# Reading the interface between a minibinder and an archaeal archease

The starting design was a 65-residue minibinder that lay with one strand and one helix against its target, an archease domain-containing protein from a Euryarchaeota archaeon.

Target sequence: MSWWIMPTTADIGFRAFSDSPMGILRESALALQGIQLSDTGKEFLDGHIRHVAEWSIPFGRLDIERTLVRWLEEVLYNSYVEDKWLVESEIFLDQEYLRAQVLWVDSRDVELEIEVKAVTLHDLVVREISPGEVVSGVEGVPAFEGPGWMAQVVLDI

Starting binder: EPTIELVFDPGNGVFEFRPKNGRPSREQRERVQELVREMREEAEGGVITDRLLLRYARRIAAALR

All structures and outcomes here were computed by structure prediction, and none was measured experimentally.

The binder's first strand ran along the target strand carrying R50, H51 and V52, with binder F8 forming a backbone hydrogen bond to target R50. On the binder's second helix, D50 made a salt bridge with target R50, L54 rested on the target's sheet, and R58 paired with target E90.

Each candidate was built from, and compared with, the best design so far, called the parent sequence. Edits always refer to the binder.

## 1. L54F/R58Q

L54F/R58Q was predicted to be deleterious and was discarded. Phenylalanine covered the same target patch as leucine, E88 to E90 and Q101 to L103, but binder D50 and A57 lost packing contacts, perhaps because the ring displaced the helix. Glutamine reduced the salt bridge with target E90 to a hydrogen bond. Either edit could have been responsible.

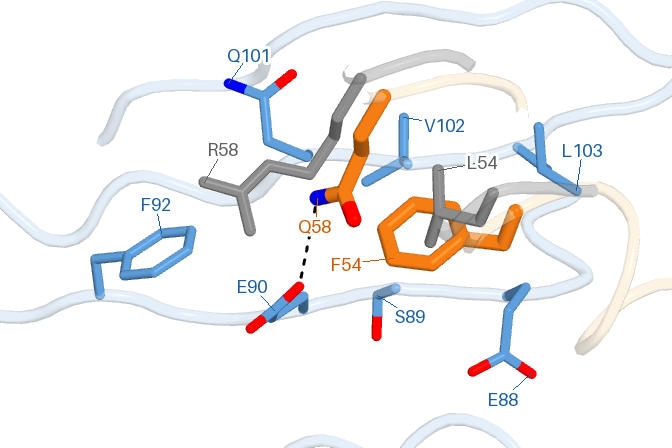
L54F/R58Q near target E90, F92 and L103, with old side chains in gray, new ones in orange and target residues in blue. Here and below, any dashes link polar atoms that lie close in one sampled model; the discussion ignores those that don't recur across predictions.

## 2. D50K

With D50K, the modelled interface deteriorated sharply, and the parent sequence stayed. The aspartate had paired with target R50 and packed against target E88 and L103, whereas the lysine variant could not be placed reliably. Putting a positive charge beside the arginine probably turned attraction into repulsion.

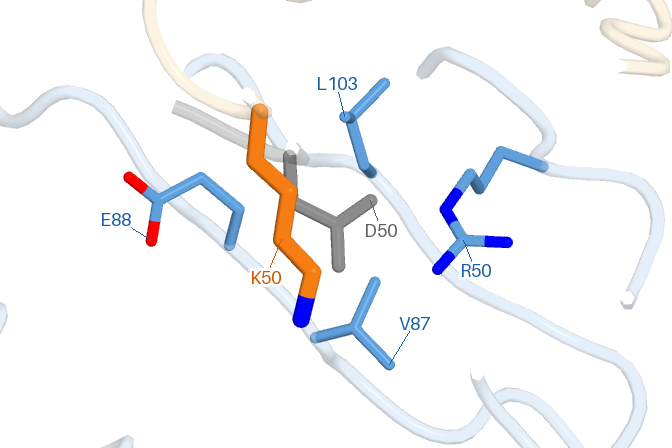
D50K with target R50, E88 and L103.

## 3. V7T/P24L

V7T/P24L improved the modelled interface and became the parent sequence. Threonine, branched like valine and well suited to a strand, kept the contact with target I49 and also reached target H51. Loop position 24 made no lasting target contact with either side chain. The added contact offered a plausible explanation, but neither edit was tested alone.

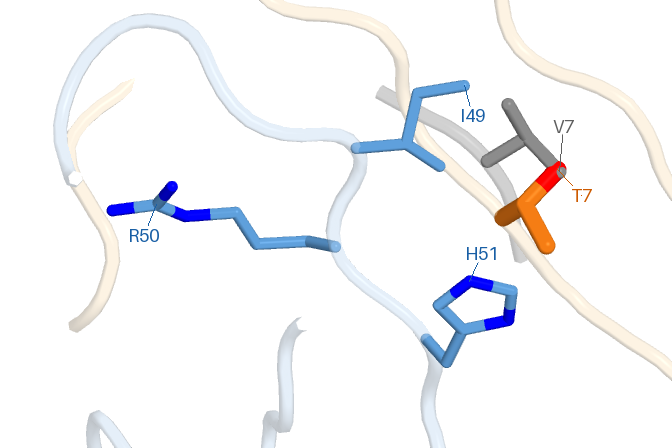
V7T beside target I49, R50 and H51.

## 4. P10A/R51E

P10A/R51E was predicted to be strongly deleterious and was dropped. The loop proline had rested on target G47 and H48, while alanine only grazed target D46. In this parent sequence, binder R51 formed a salt bridge with target E88, despite lying near the positive target R26. Glutamate instead faced E88 with a like charge. Both lost packing and repulsion may have contributed.

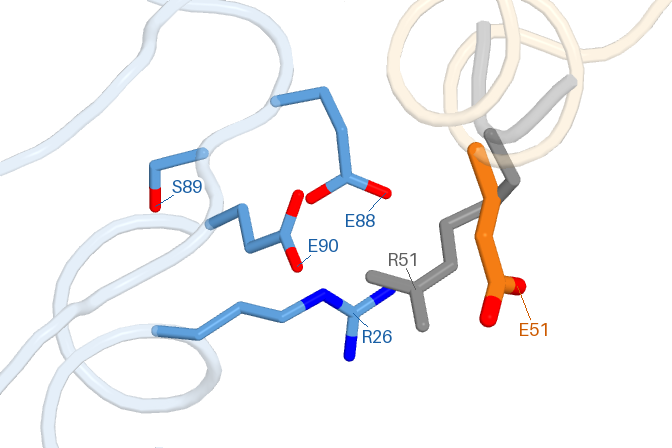
R51E with target R26 and E88.

## 5. L54Y/A57P

The modelled interface deteriorated greatly with L54Y/A57P, so neither edit was kept. The leucine had lain on the target's sheet and the alanine against target V52, but no dependable arrangement emerged for the candidate. Proline lacks the backbone NH needed within a helix and may have distorted it, while tyrosine added bulk.

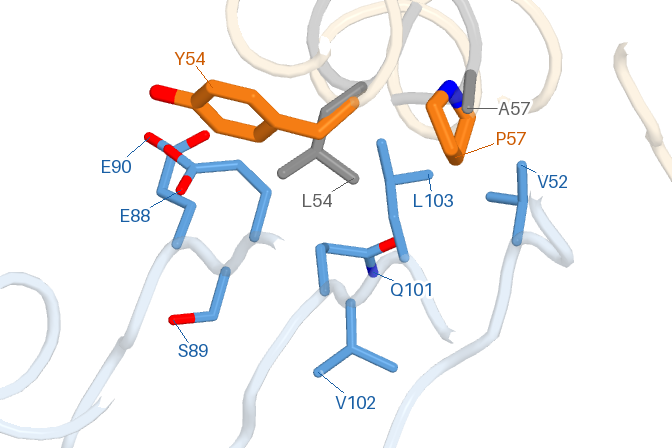
L54Y/A57P near target V52, E90 and L103.

## 6. L6I

L6I was predicted to be beneficial and was carried forward. Both leucine and isoleucine packed against target V52 and hydrogen-bonded to it through the backbone, so the contacts did not explain the gain. Isoleucine's preference for strands may have steadied the pairing.

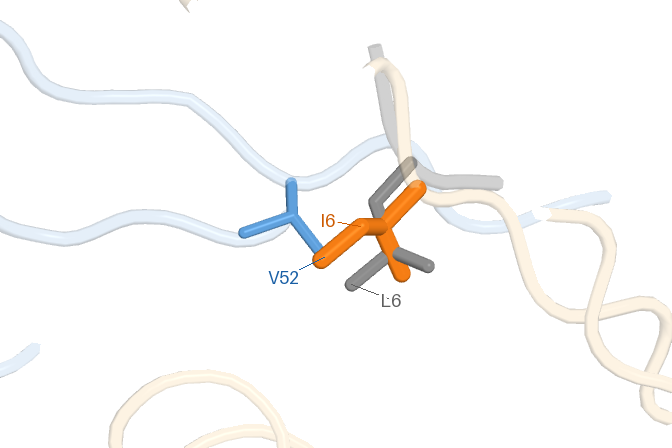
L6I beside target V52.

## 7. D9Q

After D9Q the modelled interface deteriorated, and aspartate was retained. It had packed against target I49 from the binder's first strand, whereas glutamine only brushed target G47 and I49. Binder P10 gained a contact with target R50, which apparently did not compensate.

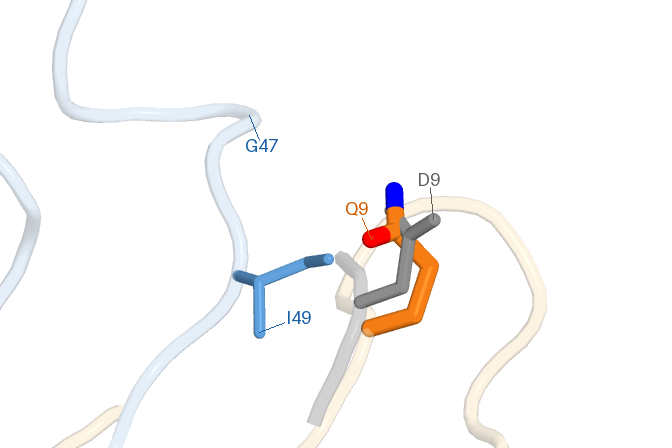
D9Q with target G47 and I49.

## 8. L53H/R58S

L53H/R58S was predicted to be highly deleterious and was set aside. On the helix, histidine kept leucine's contact with target L103 but lost the one with target R50. Serine hydrogen-bonded to target E90, without arginine's charge or its reach to target F92 and Q101. A polar ring may have suited the L103 surface poorly, although the two effects were not separated.

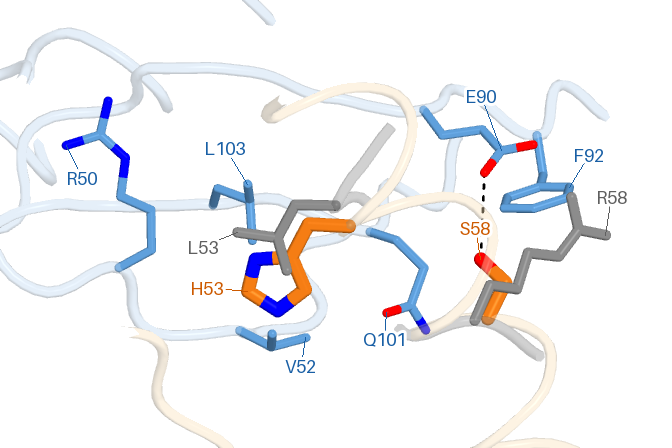
L53H/R58S near target R50, E90, F92 and L103.

## 9. D50K/L54F

D50K/L54F made the modelled interface deteriorate severely and was rejected. The salt bridge to target R50 and the leucine's packing on the sheet gave way to an uncertain placement. D50K had done the same alone, so this candidate said little about phenylalanine.

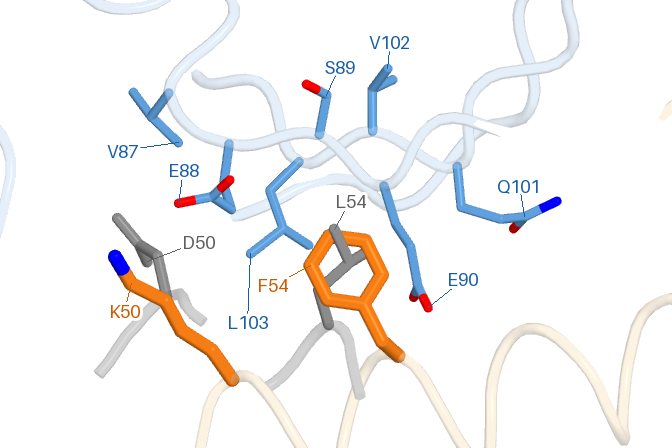
D50K/L54F with target E88, E90 and L103.

## 10. R58H

R58H was predicted to be about neutral, and the parent sequence was unchanged. Histidine still packed against target Q101 but gave up the salt bridge with target E90 and the contact with target F92. Those interactions therefore seemed dispensable, at least with histidine in place.

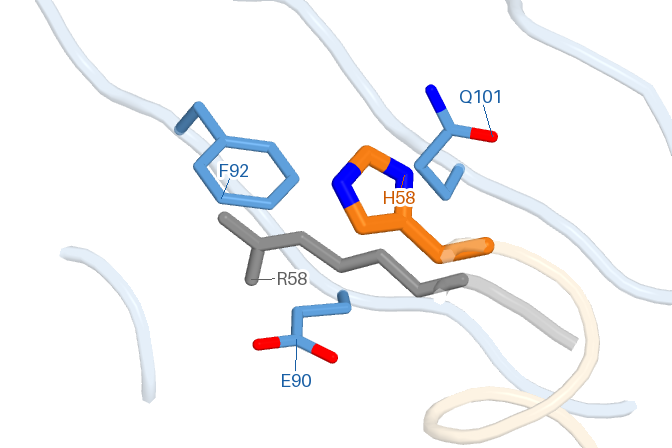
R58H beside target E90, F92 and Q101.

## 11. L53F/L54F

For L53F/L54F, the modelled interface deteriorated substantially, and both leucines stayed. Binder F53 added target V52 to its contacts with target R50 and L103, while F54 covered the usual patch. Elsewhere, binder R51 gained a salt bridge and R58 a hydrogen bond, but D50, A57 and R58 lost packing contacts. Adjacent aromatic rings may have been too bulky for the helix to sit closely.

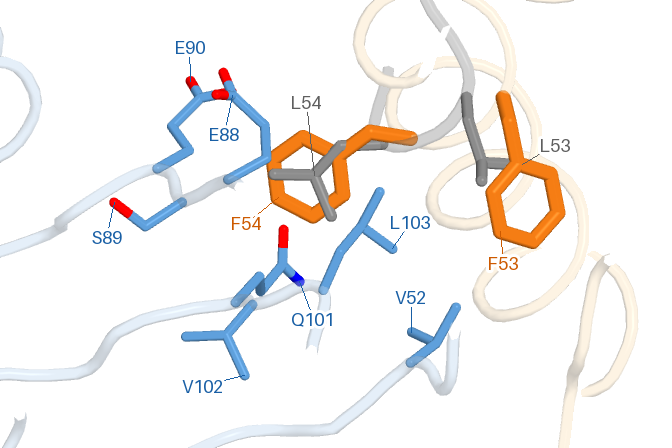
L53F/L54F against target V52, E88 and L103.

## 12. F8G

F8G was predicted to be strongly deleterious and was not adopted. The backbone hydrogen bond to target R50 disappeared, and glycine made only slight contact with target G47. Binder I6 also lost its backbone bond to target V52, while binder P2 and E5 picked up target V52 and H51, suggesting that the strand had slipped. Although phenylalanine bound through its backbone, its side chain probably helped hold the strand in position.

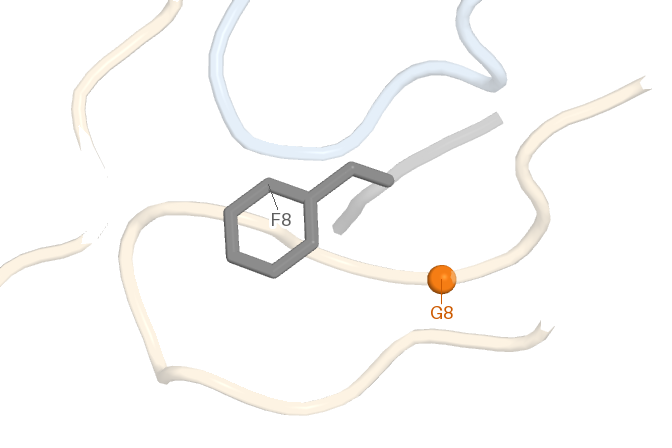
F8G, with the old binder laid onto the new pose and no target residue close enough to be drawn.

## 13. F8Q/R51E

With F8Q/R51E, the modelled interface deteriorated markedly, and the candidate was discarded. The binder shifted: Q8 had no persistent target contact, and binder I6 bonded to the backbone of target R50 instead of V52. Binder E51 turned arginine's like-charge encounter with target R26 into a salt bridge, but sat near the negative target E88. Reversing this charge appeared to exchange one conflict for another, and the strand change may also have been costly.

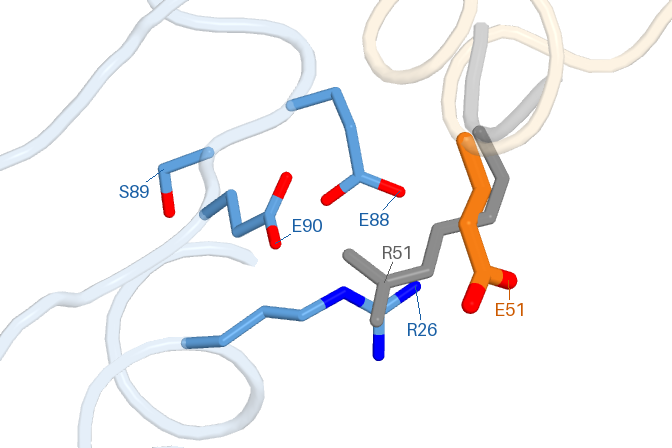
R51E between target R26 and E88.

## 14. L54Y/R58M

L54Y/R58M was predicted to be highly deleterious, leaving the parent sequence in place. Tyrosine gained a hydrogen bond to target E90 but lost leucine's contacts with target S89 and V102. Methionine retained only target Q101, much as histidine had without penalty. That comparison cast suspicion on the bulky tyrosine without isolating it.

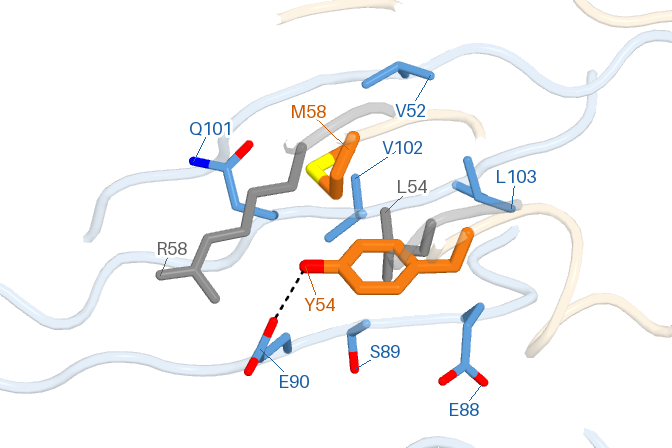
L54Y/R58M near target E88, E90, Q101 and L103.

## 15. F8N/R51D

The modelled interface deteriorated drastically with F8N/R51D, and neither edit was retained. The parent sequence had the F8 backbone bond to target R50 and R51 packed against target R26, but the candidate had no trustworthy placement. Asparagine's low strand propensity and an acid near target E88 were both possible causes.

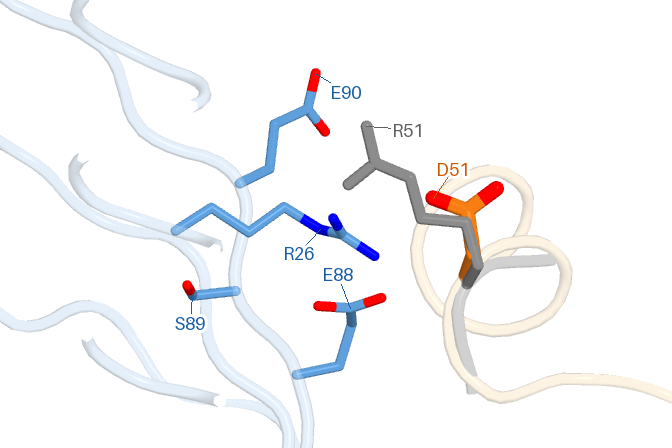
R51D with target R26 and E88.

## 16. V14E/L53V

V14E/L53V was predicted to be beneficial and became the parent sequence. Position 14, on the binder's second strand, had no stable target contact before or after. Valine at 53 kept target L103 but no longer touched target R50. No contact was gained to explain the result; a smaller nonpolar side chain may have fitted better, or the glutamate may have acted indirectly.

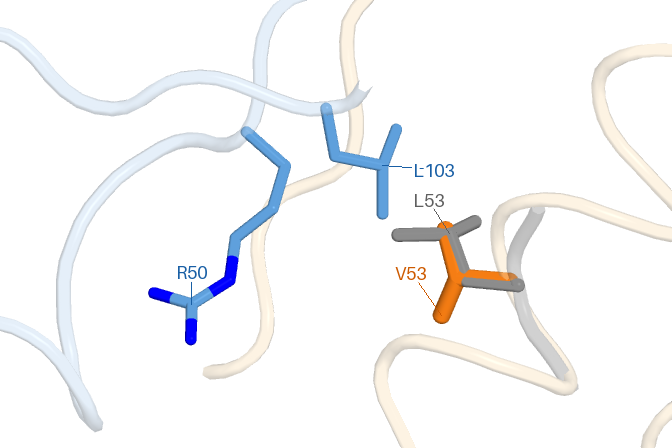
L53V beside target R50 and L103.

## 17. F8M/L54N

F8M/L54N caused a large deterioration of the modelled interface and was dropped. Methionine lost the backbone bond to target R50. Asparagine formed hydrogen bonds with target Q101 but kept only target L103 from leucine's broad packing. The new polar bonds apparently could not offset the combined losses on strand and helix.

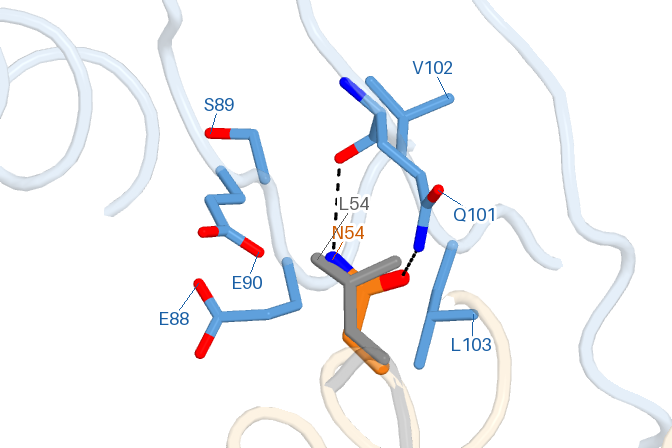
L54N with target E88, Q101 and L103.

## 18. E14T

E14T left the modelled interface essentially unchanged, and glutamate was kept. Neither residue made sustained contact with the target. This suggested that the charge at 14 mattered little, though it did not establish L53V as the source of the earlier gain.

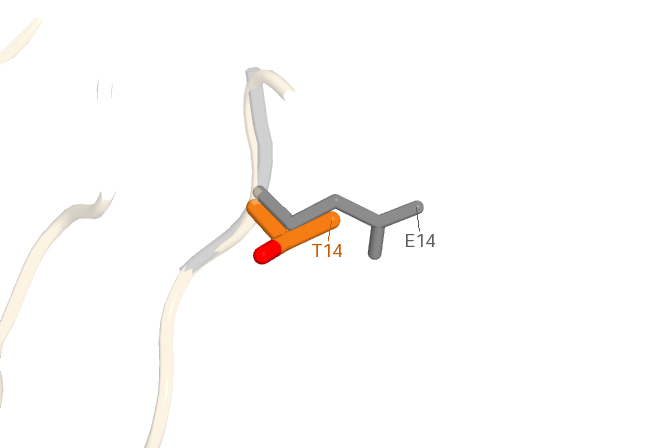
E14T, with no target residue close enough to be drawn.

## The resulting design

The best design was candidate 16, which carried L6I, V7T, V14E, P24L and L53V. Its interface was confidently modelled and predicted to be far better than the starting one.

Final binder: EPTIEITFDPGNGEFEFRPKNGRLSREQRERVQELVREMREEAEGGVITDRLVLRYARRIAAALR

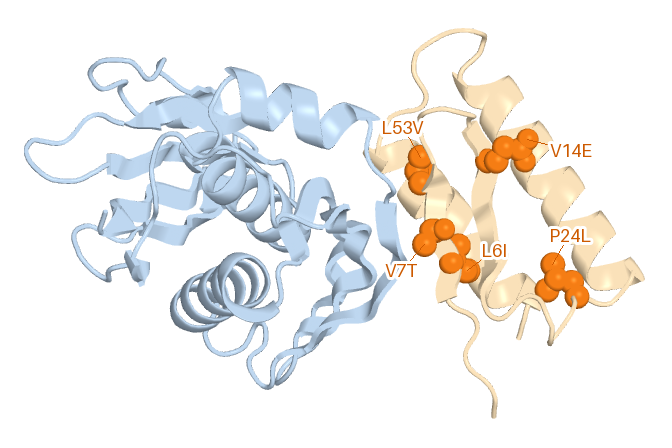
The final complex, with the target in pale blue, the binder in pale orange and side chains that differ from the start as orange spheres.

## What this target wants from a binder

The predictions favored a binder strand paired with the backbone of target R50 and V52. Isoleucine was preferred to leucine at binder position 6 and aspartate to glutamine at 9, while threonine at 7 belonged to an improved pair. Every candidate that replaced F8 fared much worse, including the one with glycine alone.

On the helix, they favored aspartate at 50, facing target R50, and moderately sized aliphatic residues over target L103: valine at 53 and leucine at 54. Binder position 58 accepted histidine as well as arginine, and position 14 appeared tolerant.

The clearest edits to avoid were lysine at 50 and glycine at 8. Aromatic or polar replacements at 53 and 54, acids at 51, proline at 57 and alanine at 10 also appeared only in poorer candidates, though always alongside another edit. Throughout, the predictions favored preserving the strand pairing and the close fit of the helix over adding bulk or isolated hydrogen bonds.